Researcher: A lone tryptophan sits among the aromatic side chains on the strands of this binding site. The target is a CSD domain-containing protein from Phytoplasma, and the binder is a 65-residue minibinder with two helices joined by a loop.

The target sequence: MSNNTKSISAFEGIVKWNAIDKGYGFIKSVKPMGEVLFNQIAEEFSIDETEIEQFINEREKLEDDLFFHCNSIVVGNEEAALSHYQEIKYKVLKENDRVRFFIKLVKGREQACYIKKED

The starting binder: SNREKKIERLEELINEAAFLIYKNEIMDEDKPLSPKTSRILDESFELMDELAEDEEREMREYLNQ

The two are predicted to dock like this:
Amino acid sequence: MSNNTKSISAFEGIVKWNAIDKGYGFIKSVKPMGEVLFNQIAEEFSIDETEIEQFINEREKLEDDLFFHCNSIVVGNEEAALSHYQEIKYKVLKENDRVRFFIKLVKGREQACYIKKED
Amino acid sequence: SNREKKIERLEELINEAAFLIYKNEIMDEDKPLSPKTSRILDESFELMDELAEDEEREMREYLNQ
Repeated sequence: MSNNTKSISAFEGIVKWNAIDKGYGFIKSVKPMGEVLFNQIAEEFSIDETEIEQFINEREKLEDDLFFHCNSIVVGNEEAALSHYQEIKYKVLKENDRVRFFIKLVKGREQACYIKKED
Repeated sequence: SNREKKIERLEELINEAAFLIYKNEIMDEDKPLSPKTSRILDESFELMDELAEDEEREMREYLNQ
């Protein structure tokens, strides 16, 4: 392995609830689901690898529910082209949806980011 | 740019909301938000609407060229 093969843990979980009209919610049953290379993440989400350095591999408390904001939800390109506003507000994640995501730590608080709904 | 400033502001609001929600242990759907946290989330939602409207307007202008 070379130094250009940095990776970070991806996670999976289940939407516990989503307060759609307030734009936030919580994910339950969070568990790691494998590692993804930094360059794959950067290419997929069109972000700088320095942003990925904020992501974490392990949670402080594995059993805790995990905060998300609706801005962190990623939708497909064809869905985004139709109406980003409406999707964010009403349609993207519902209670008991299965999701995969990364976790970042900001000011000592975990939050889910780059959240994709699993089929 | 104005768009970049809006994105930076949105990230600040989200991070502050996360901080306050965890700090005040507001992890139950039925638990009321503090007025401060509610304002932050409302502002974040409004800013997302602005960004979406800006993107939609820019796309329409591009397609009308």

How do the two meet?

Modeller: Every structure and every change in binding here is computed, with nothing measured. The binder's first helix lies across target Phe26, Phe67 and His69, its loop reaches the tryptophan, Trp17, and its second helix runs from target Lys22 toward Tyr85. Each mutant is compared with the working design, the best binder so far.

Researcher: Take I14S with D49I. Binder Ile14 rests against target His69 and Asn71, while Asp49 grazes target Lys89. Would the pair be a step backward?

Modeller: Yes, predicted binding worsens. Ser14 keeps His69 but loses Asn71, and Ile49 meets target Tyr90. Small, polar serine probably covers the surface less well, though either substitution could be responsible. Neither is kept.

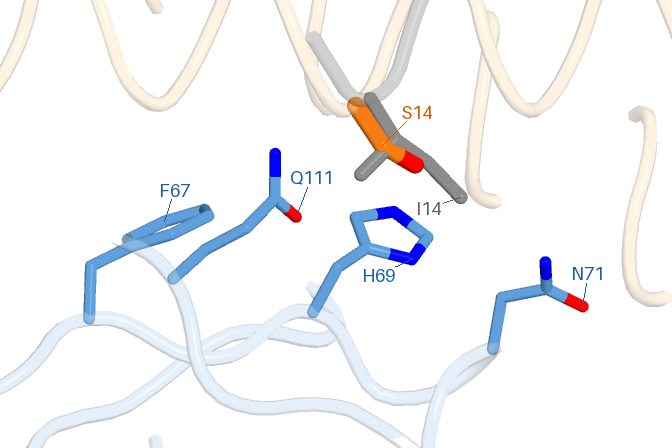
I14S near target His69 and Asn71, with the old side chain gray, the new one orange and target residues blue. The close-ups each come from a single predicted structure, whose polar contacts are dashed; the text counts only contacts that most of the models share.

Researcher: Binder Ala18, in the first helix, touches target Phe67. Is the A18M mutant a tighter or a looser binder than the working design?

Modeller: Tighter, by prediction. Met18 keeps Phe67 and also reaches target Val106, Arg109 and Gln111. Its long, flexible, nonpolar side chain likely fills space that alanine leaves empty. A18M is carried forward.

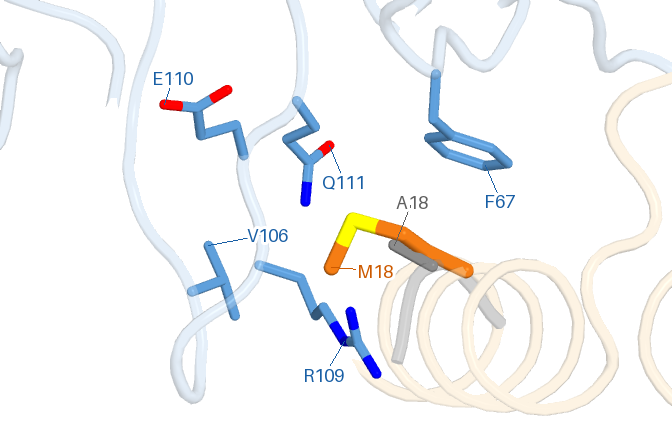
A18M with target Phe67, Val106, Arg109 and Gln111.

Researcher: In the binder's second helix, Ala52 sits against target Gln86, and Glu56 skims target Ser83 and Gln86. Does A52T with E56R make a weaker binder?

Modeller: Yes, weaker in the model. Thr52 has no stable contact, and Arg56 only brushes target Ser83, His84 and Glu87. Binder Met48 and Leu51 lose target Ile88 and Tyr85, respectively, so this stretch may sit less snugly. The pair is dropped, with neither singled out.

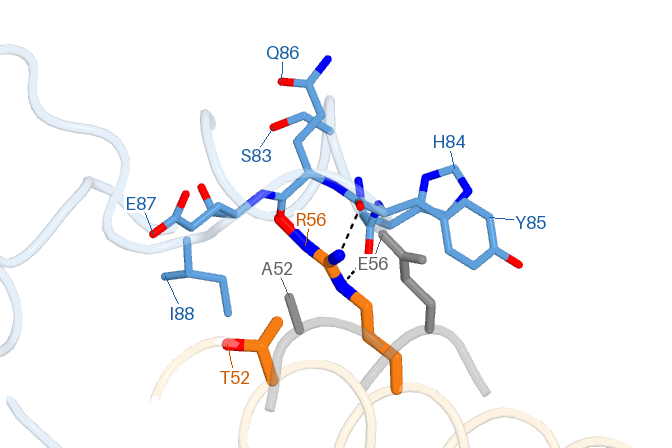
A52T and E56R beside target Ser83 through Ile88.

Researcher: Binder loop residue Asp28 forms a salt bridge with target Lys16, and Leu51 in the second helix leans on target Tyr85. Would D28N with L51E be a step backward?

Modeller: Yes, predicted binding worsens greatly, and no reliable bound arrangement emerges. Removing the charge facing a lysine could hurt, as could placing one against an aromatic ring. The working design stays.

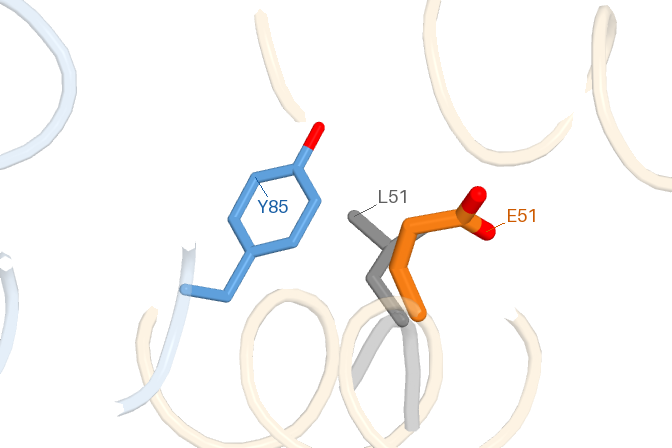
L51E laid onto the earlier design's pose, beside target Tyr85.

Researcher: Binder Ile14 contacts target His69 and Asn71, and Ala52 contacts target Gln86. Is the mutant with I14Q and A52H tighter or looser?

Modeller: Much looser, as computed, so it is set aside. Gln14 keeps both partners and His52 meets target Tyr85, but binder Ser38 and Asp42 lose their polar links to target Lys22. Extra bulk at 52 might shift the second helix, or polarity at 14 might be costly.

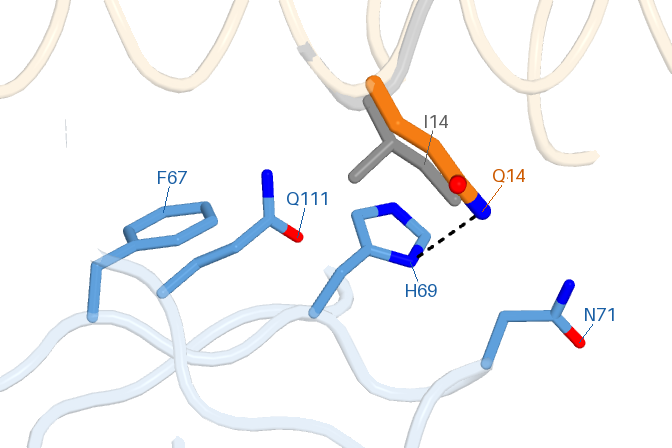
I14Q with target Phe67, His69, Asn71 and Gln111.

Researcher: Arg3, early in the binder's first helix, has no lasting target contact. Does R3M weaken binding?

Modeller: Yes, the prediction is far weaker, and the binder cannot be placed with confidence. The contacts do not explain this. The working design is unchanged.

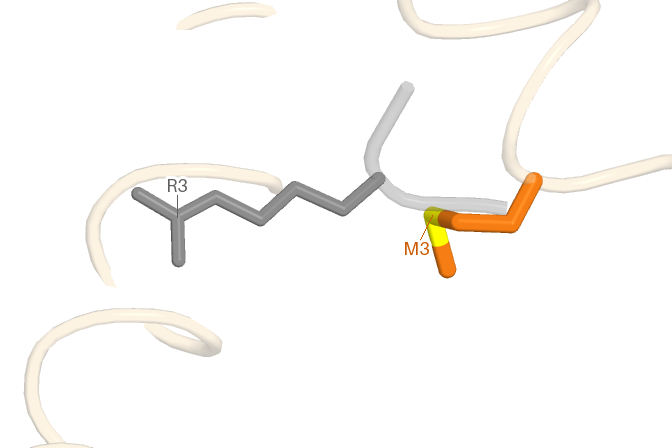
R3M laid onto the earlier design's pose, with no target residue close enough to draw.

Researcher: Now pair R3M with I7E. Binder Ile7, a helical turn along, only grazes target Tyr85. Would that be a step backward?

Modeller: No, a predicted step forward. Glu7 lies against Tyr85 and hydrogen-bonds to it, while Met3 has no steady partner. Since R3M alone fares badly, the difference points to Glu7, whose carboxylate suits a tyrosine hydroxyl. Both substitutions join the working design.

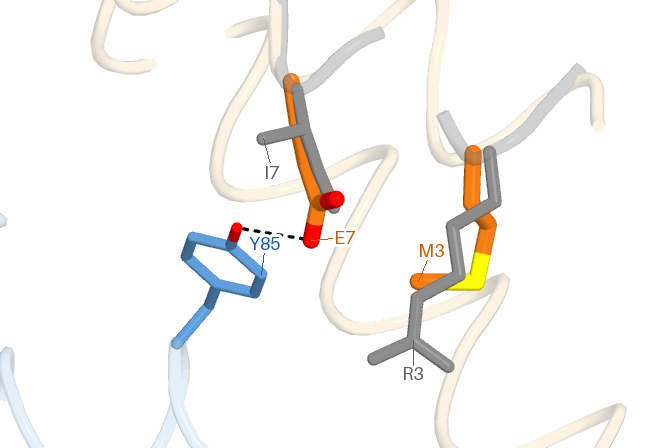
I7E and R3M with target Tyr85.

Researcher: Leu33 in the binder's loop rests on target Lys22 and Tyr24. Is the L33F mutant tighter or looser?

Modeller: Looser, the model says. Phe33 touches the same residues, so the contacts offer no clear cause, though a rigid ring may fit less comfortably. Leucine stays.

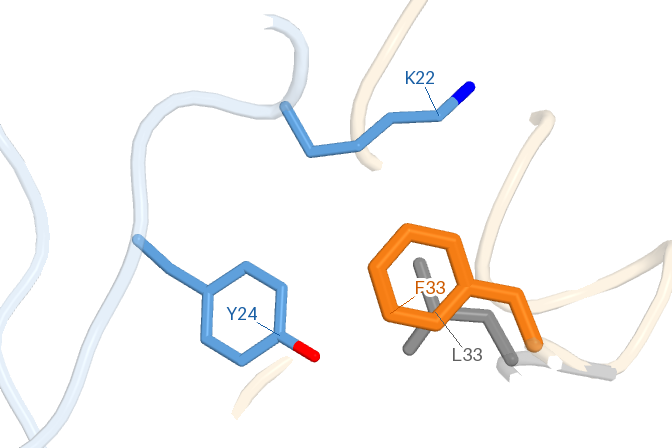
L33F with target Lys22 and Tyr24.

Researcher: Phe19 in the binder's first helix covers target Val106, Lys107 and Arg109. Does F19L make a weaker binder?

Modeller: No, predicted binding is essentially unchanged. Leu19 gives up Val106 and keeps the other two, suggesting that the ring adds little. With no gain, Phe19 remains.

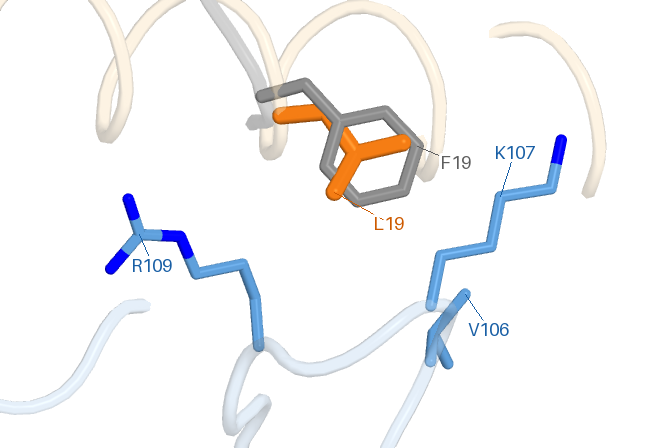
F19L with target Val106, Lys107 and Arg109.

Researcher: Binder Asn15, in the first helix, touches target Val106 and hydrogen-bonds to target Gln111, while Glu29 in the loop lies on target Trp17. Would N15M with E29Y set the binder back?

Modeller: Yes, by a large predicted margin, with no dependable pose. Methionine cannot replace the amide's hydrogen bond, and tyrosine might crowd the loop, but these are inferences and the two effects cannot be separated. Neither is adopted.

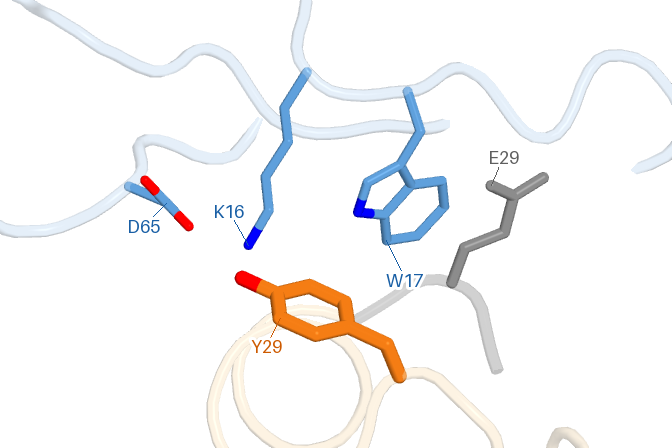
E29Y laid onto the earlier design's pose, near target Lys16, Trp17 and Asp65.

Researcher: Binder Asp28 pairs with target Lys16, and Phe45 in the second helix covers target Asp21, Lys22, Gly23 and Cys70. Is the mutant with D28E and F45M tighter or looser?

Modeller: Tighter in the prediction, and both are carried forward. Glu28 keeps the salt bridge, although it nears the like charge of target Asp65. Met45 retains all those partners except Asp21. Elsewhere, binder Met3 now touches target Tyr85, and binder Glu55 gains a hydrogen bond to target Gln86. More flexible side chains may let the binder settle better, but neither earns the credit alone.

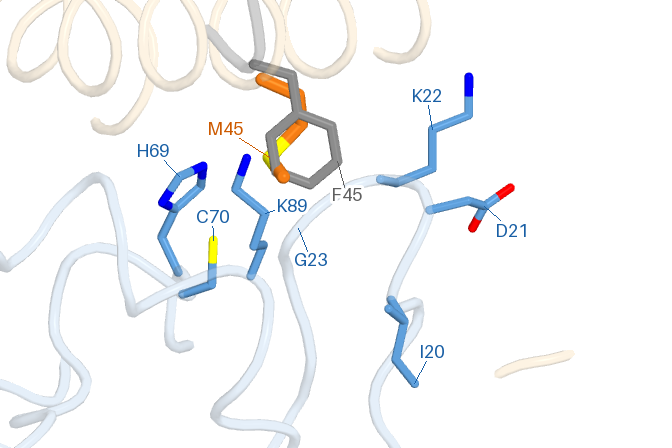
F45M with target Asp21, Lys22, Gly23 and Cys70.

Researcher: Binder Met3 rests on target Tyr85, and Lys23, at the far end of the same helix, skims target Arg109. Does M3H with K23D weaken binding?

Modeller: No, computed binding is about the same. Asp23 makes a salt bridge with Arg109, but His3 hardly reaches Tyr85, and binder Glu55 loses contacts along target Leu82 to His84. Gains and losses may cancel. The pair is not kept.

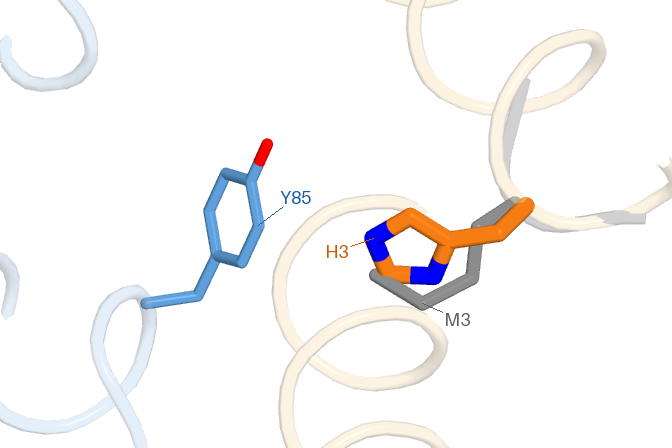
M3H with target Tyr85.

Researcher: Met59, late in the binder's second helix, touches target Leu82. Would M59I be a step backward?

Modeller: No, the prediction is more like standing still. Ile59 contacts target Leu82 and Ser83, and binder Asp49 regains a salt bridge with target Lys89. Either nonpolar side chain seems adequate beside that leucine, and Met59 stays.

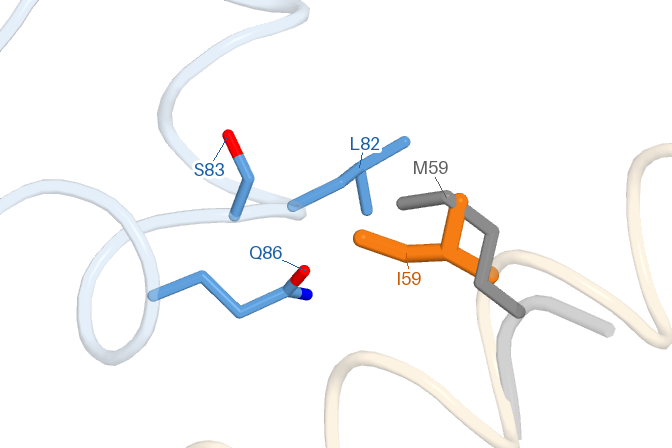
M59I with target Leu82, Ser83 and Gln86.

Researcher: Binder Phe19 covers target Val106, Lys107 and Arg109, and Asp42 in the second helix forms a salt bridge with target Lys22. Is F19I with D42Y tighter or looser?

Modeller: Neither; expected affinity roughly matches the working design, which stands. Ile19 keeps only Lys107, and Tyr42 finds no steady partner. Binder Met3 and Glu7 lose target Tyr85, while binder Met45 gains target Asp21 and Tyr90, perhaps in compensation.

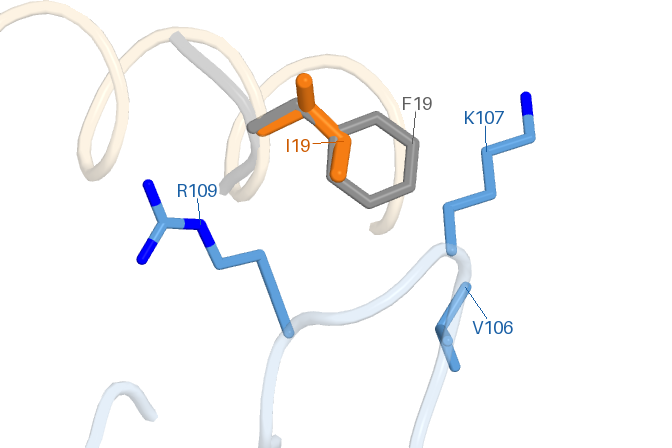
F19I with target Val106, Lys107 and Arg109.

Researcher: Binder Lys23 brushes target Arg109, and Ser38 in the second helix hydrogen-bonds to target Lys22. Does K23E with S38G make a weaker binder?

Modeller: No, modelled binding holds level. Glu23 only grazes Arg109, and Gly38 loses the hydrogen bond. That bond may be worth little, as is common where water competes for polar groups. Neither substitution is retained.

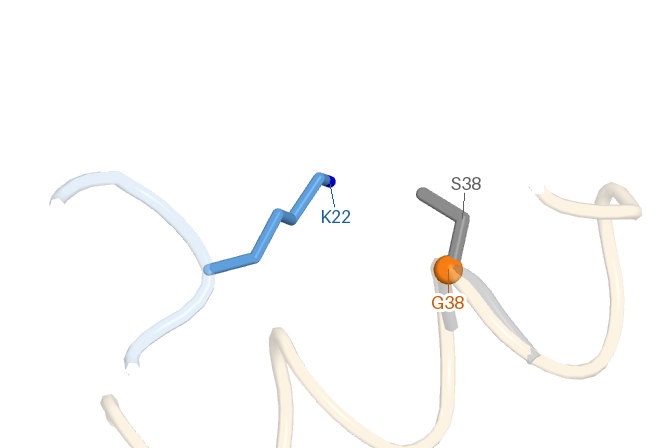
S38G with target Lys22.

Researcher: Would F19M be a step backward, replacing the binder's ring against target Val106, Lys107 and Arg109?

Modeller: No, predicted binding barely moves. Like leucine, Met19 keeps Lys107 and Arg109 without Val106, again suggesting that this valine contact is dispensable. The working design keeps Phe19.

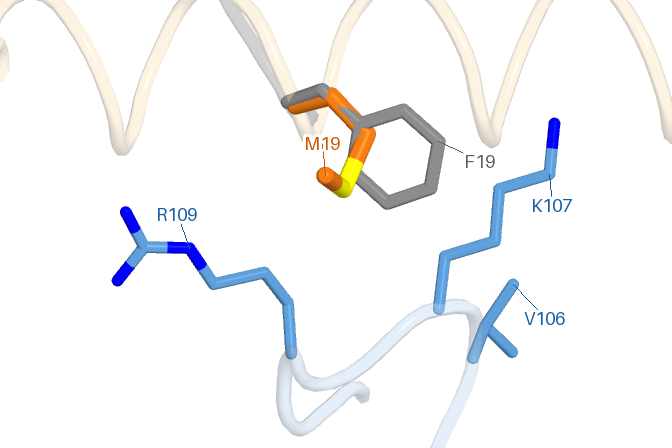
F19M with target Val106, Lys107 and Arg109.

Researcher: F19D puts a charge on that same patch, and E29P changes the binder loop residue lying on target Trp17. Together, are they tighter or looser?

Modeller: Neither; computed affinity is comparable, so they are left out. Asp19 trades the ring's packing for a salt bridge with target Arg109. Pro29 still touches Trp17, though binder Met27 loses a backbone hydrogen bond to target Lys16. Lysine and arginine have nonpolar stems and charged tips, which may explain why position 19 accepts both chemistries.

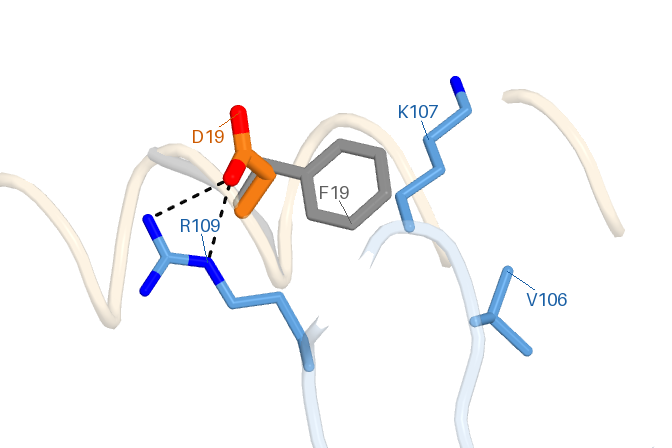
F19D with target Val106, Lys107 and Arg109.

Researcher: Binder Glu7 both lies against target Tyr85 and hydrogen-bonds to it. Does E7D weaken binding when combined with F19M, at the target's Val106, Lys107 and Arg109 patch?

Modeller: No, binding is predicted to stay much the same. The shorter Asp7 keeps the hydrogen bond without the packing, binder Met3 loses Tyr85, and Met19 again lacks Val106. As F19M alone is neutral, either acid appears to serve at position 7. Nothing is carried forward.

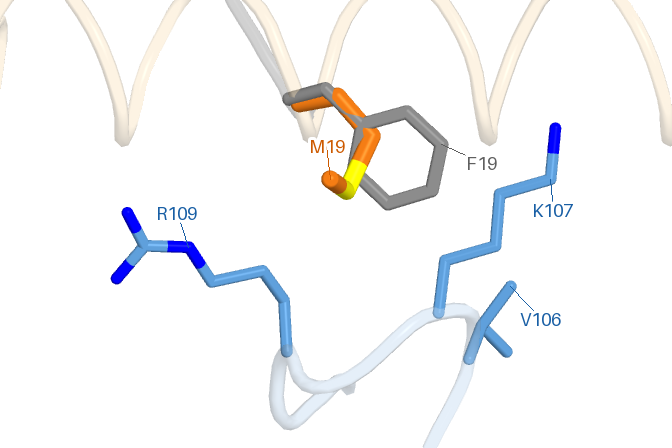
F19M in the double mutant, with target Val106, Lys107 and Arg109.

Researcher: Tyr22 in the binder's first helix nestles against target Phe26, Phe67 and Arg109, and hydrogen-bonds to the target backbone at Phe67 and Glu110. Leu41 in its second helix touches target Lys22 and Tyr24. Would Y22E with L41E be a step backward?

Modeller: Yes, predicted binding worsens sharply, and no trustworthy pose remains. Both put a carboxylate against a largely aromatic surface, where shedding water is probably costly, and the tyrosine's ring and hydroxyl are gone. Their shares of the loss are unknown, and both are rejected.

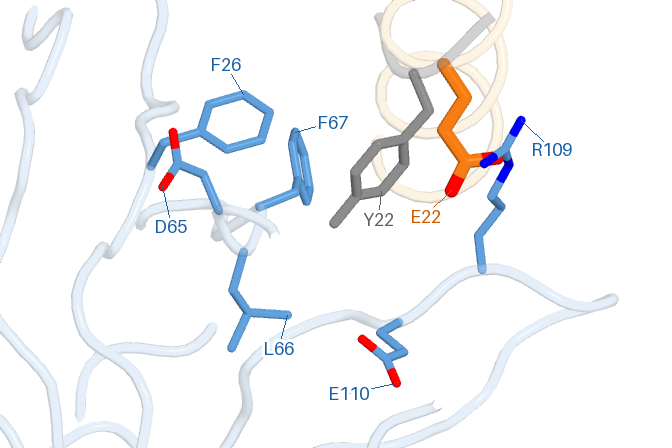
Y22E laid onto the earlier design's pose, near target Phe26, Phe67, Arg109 and Glu110.

Researcher: Which design ranks best overall?

Modeller: The one carrying R3M, I7E, A18M, D28E and F45M. Its predicted binding is far better than that of the start, and its interface is modelled with confidence.

Its sequence: SNMEKKEERLEELINEAMFLIYKNEIMEEDKPLSPKTSRILDESMELMDELAEDEEREMREYLNQ

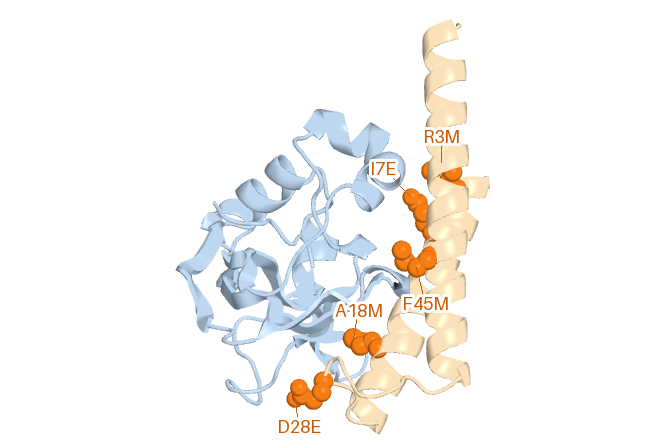
The whole final complex, with the target pale blue, the binder pale orange and the side chains that differ from the start as orange spheres.

Researcher: What does this target want from a binder?

Modeller: The predictions favor nonpolar cover over target Tyr24, Phe26, Phe67 and His69. Binder Ile14, Met18, Ile21, Tyr22, Leu33 and Leu41 supply it, with the tyrosine also bonding to the target backbone. The clearest evidence on this surface is for a long, flexible side chain at 18 and for leucine over phenylalanine at 33.

Around that core, they favor an acid at binder position 7 to hydrogen-bond with target Tyr85, and Glu28 facing target Lys16 in combination with Met45. Paired substitutions suggest, less firmly, keeping the binder's amide at 15, leucine at 51 and small alanine at 52. Binder positions 19, 23 and 59 tolerate the replacements tried, and an added salt bridge need not improve predicted binding.

The predictions argue against polar replacements at binder position 14, charges at 22, 41 or 51, and losing the charge at 28, although each warning rests on double mutants. They also caution against assuming that a residue without contacts is free to change: Met3 fares badly alone, yet belongs to the best design alongside Glu7.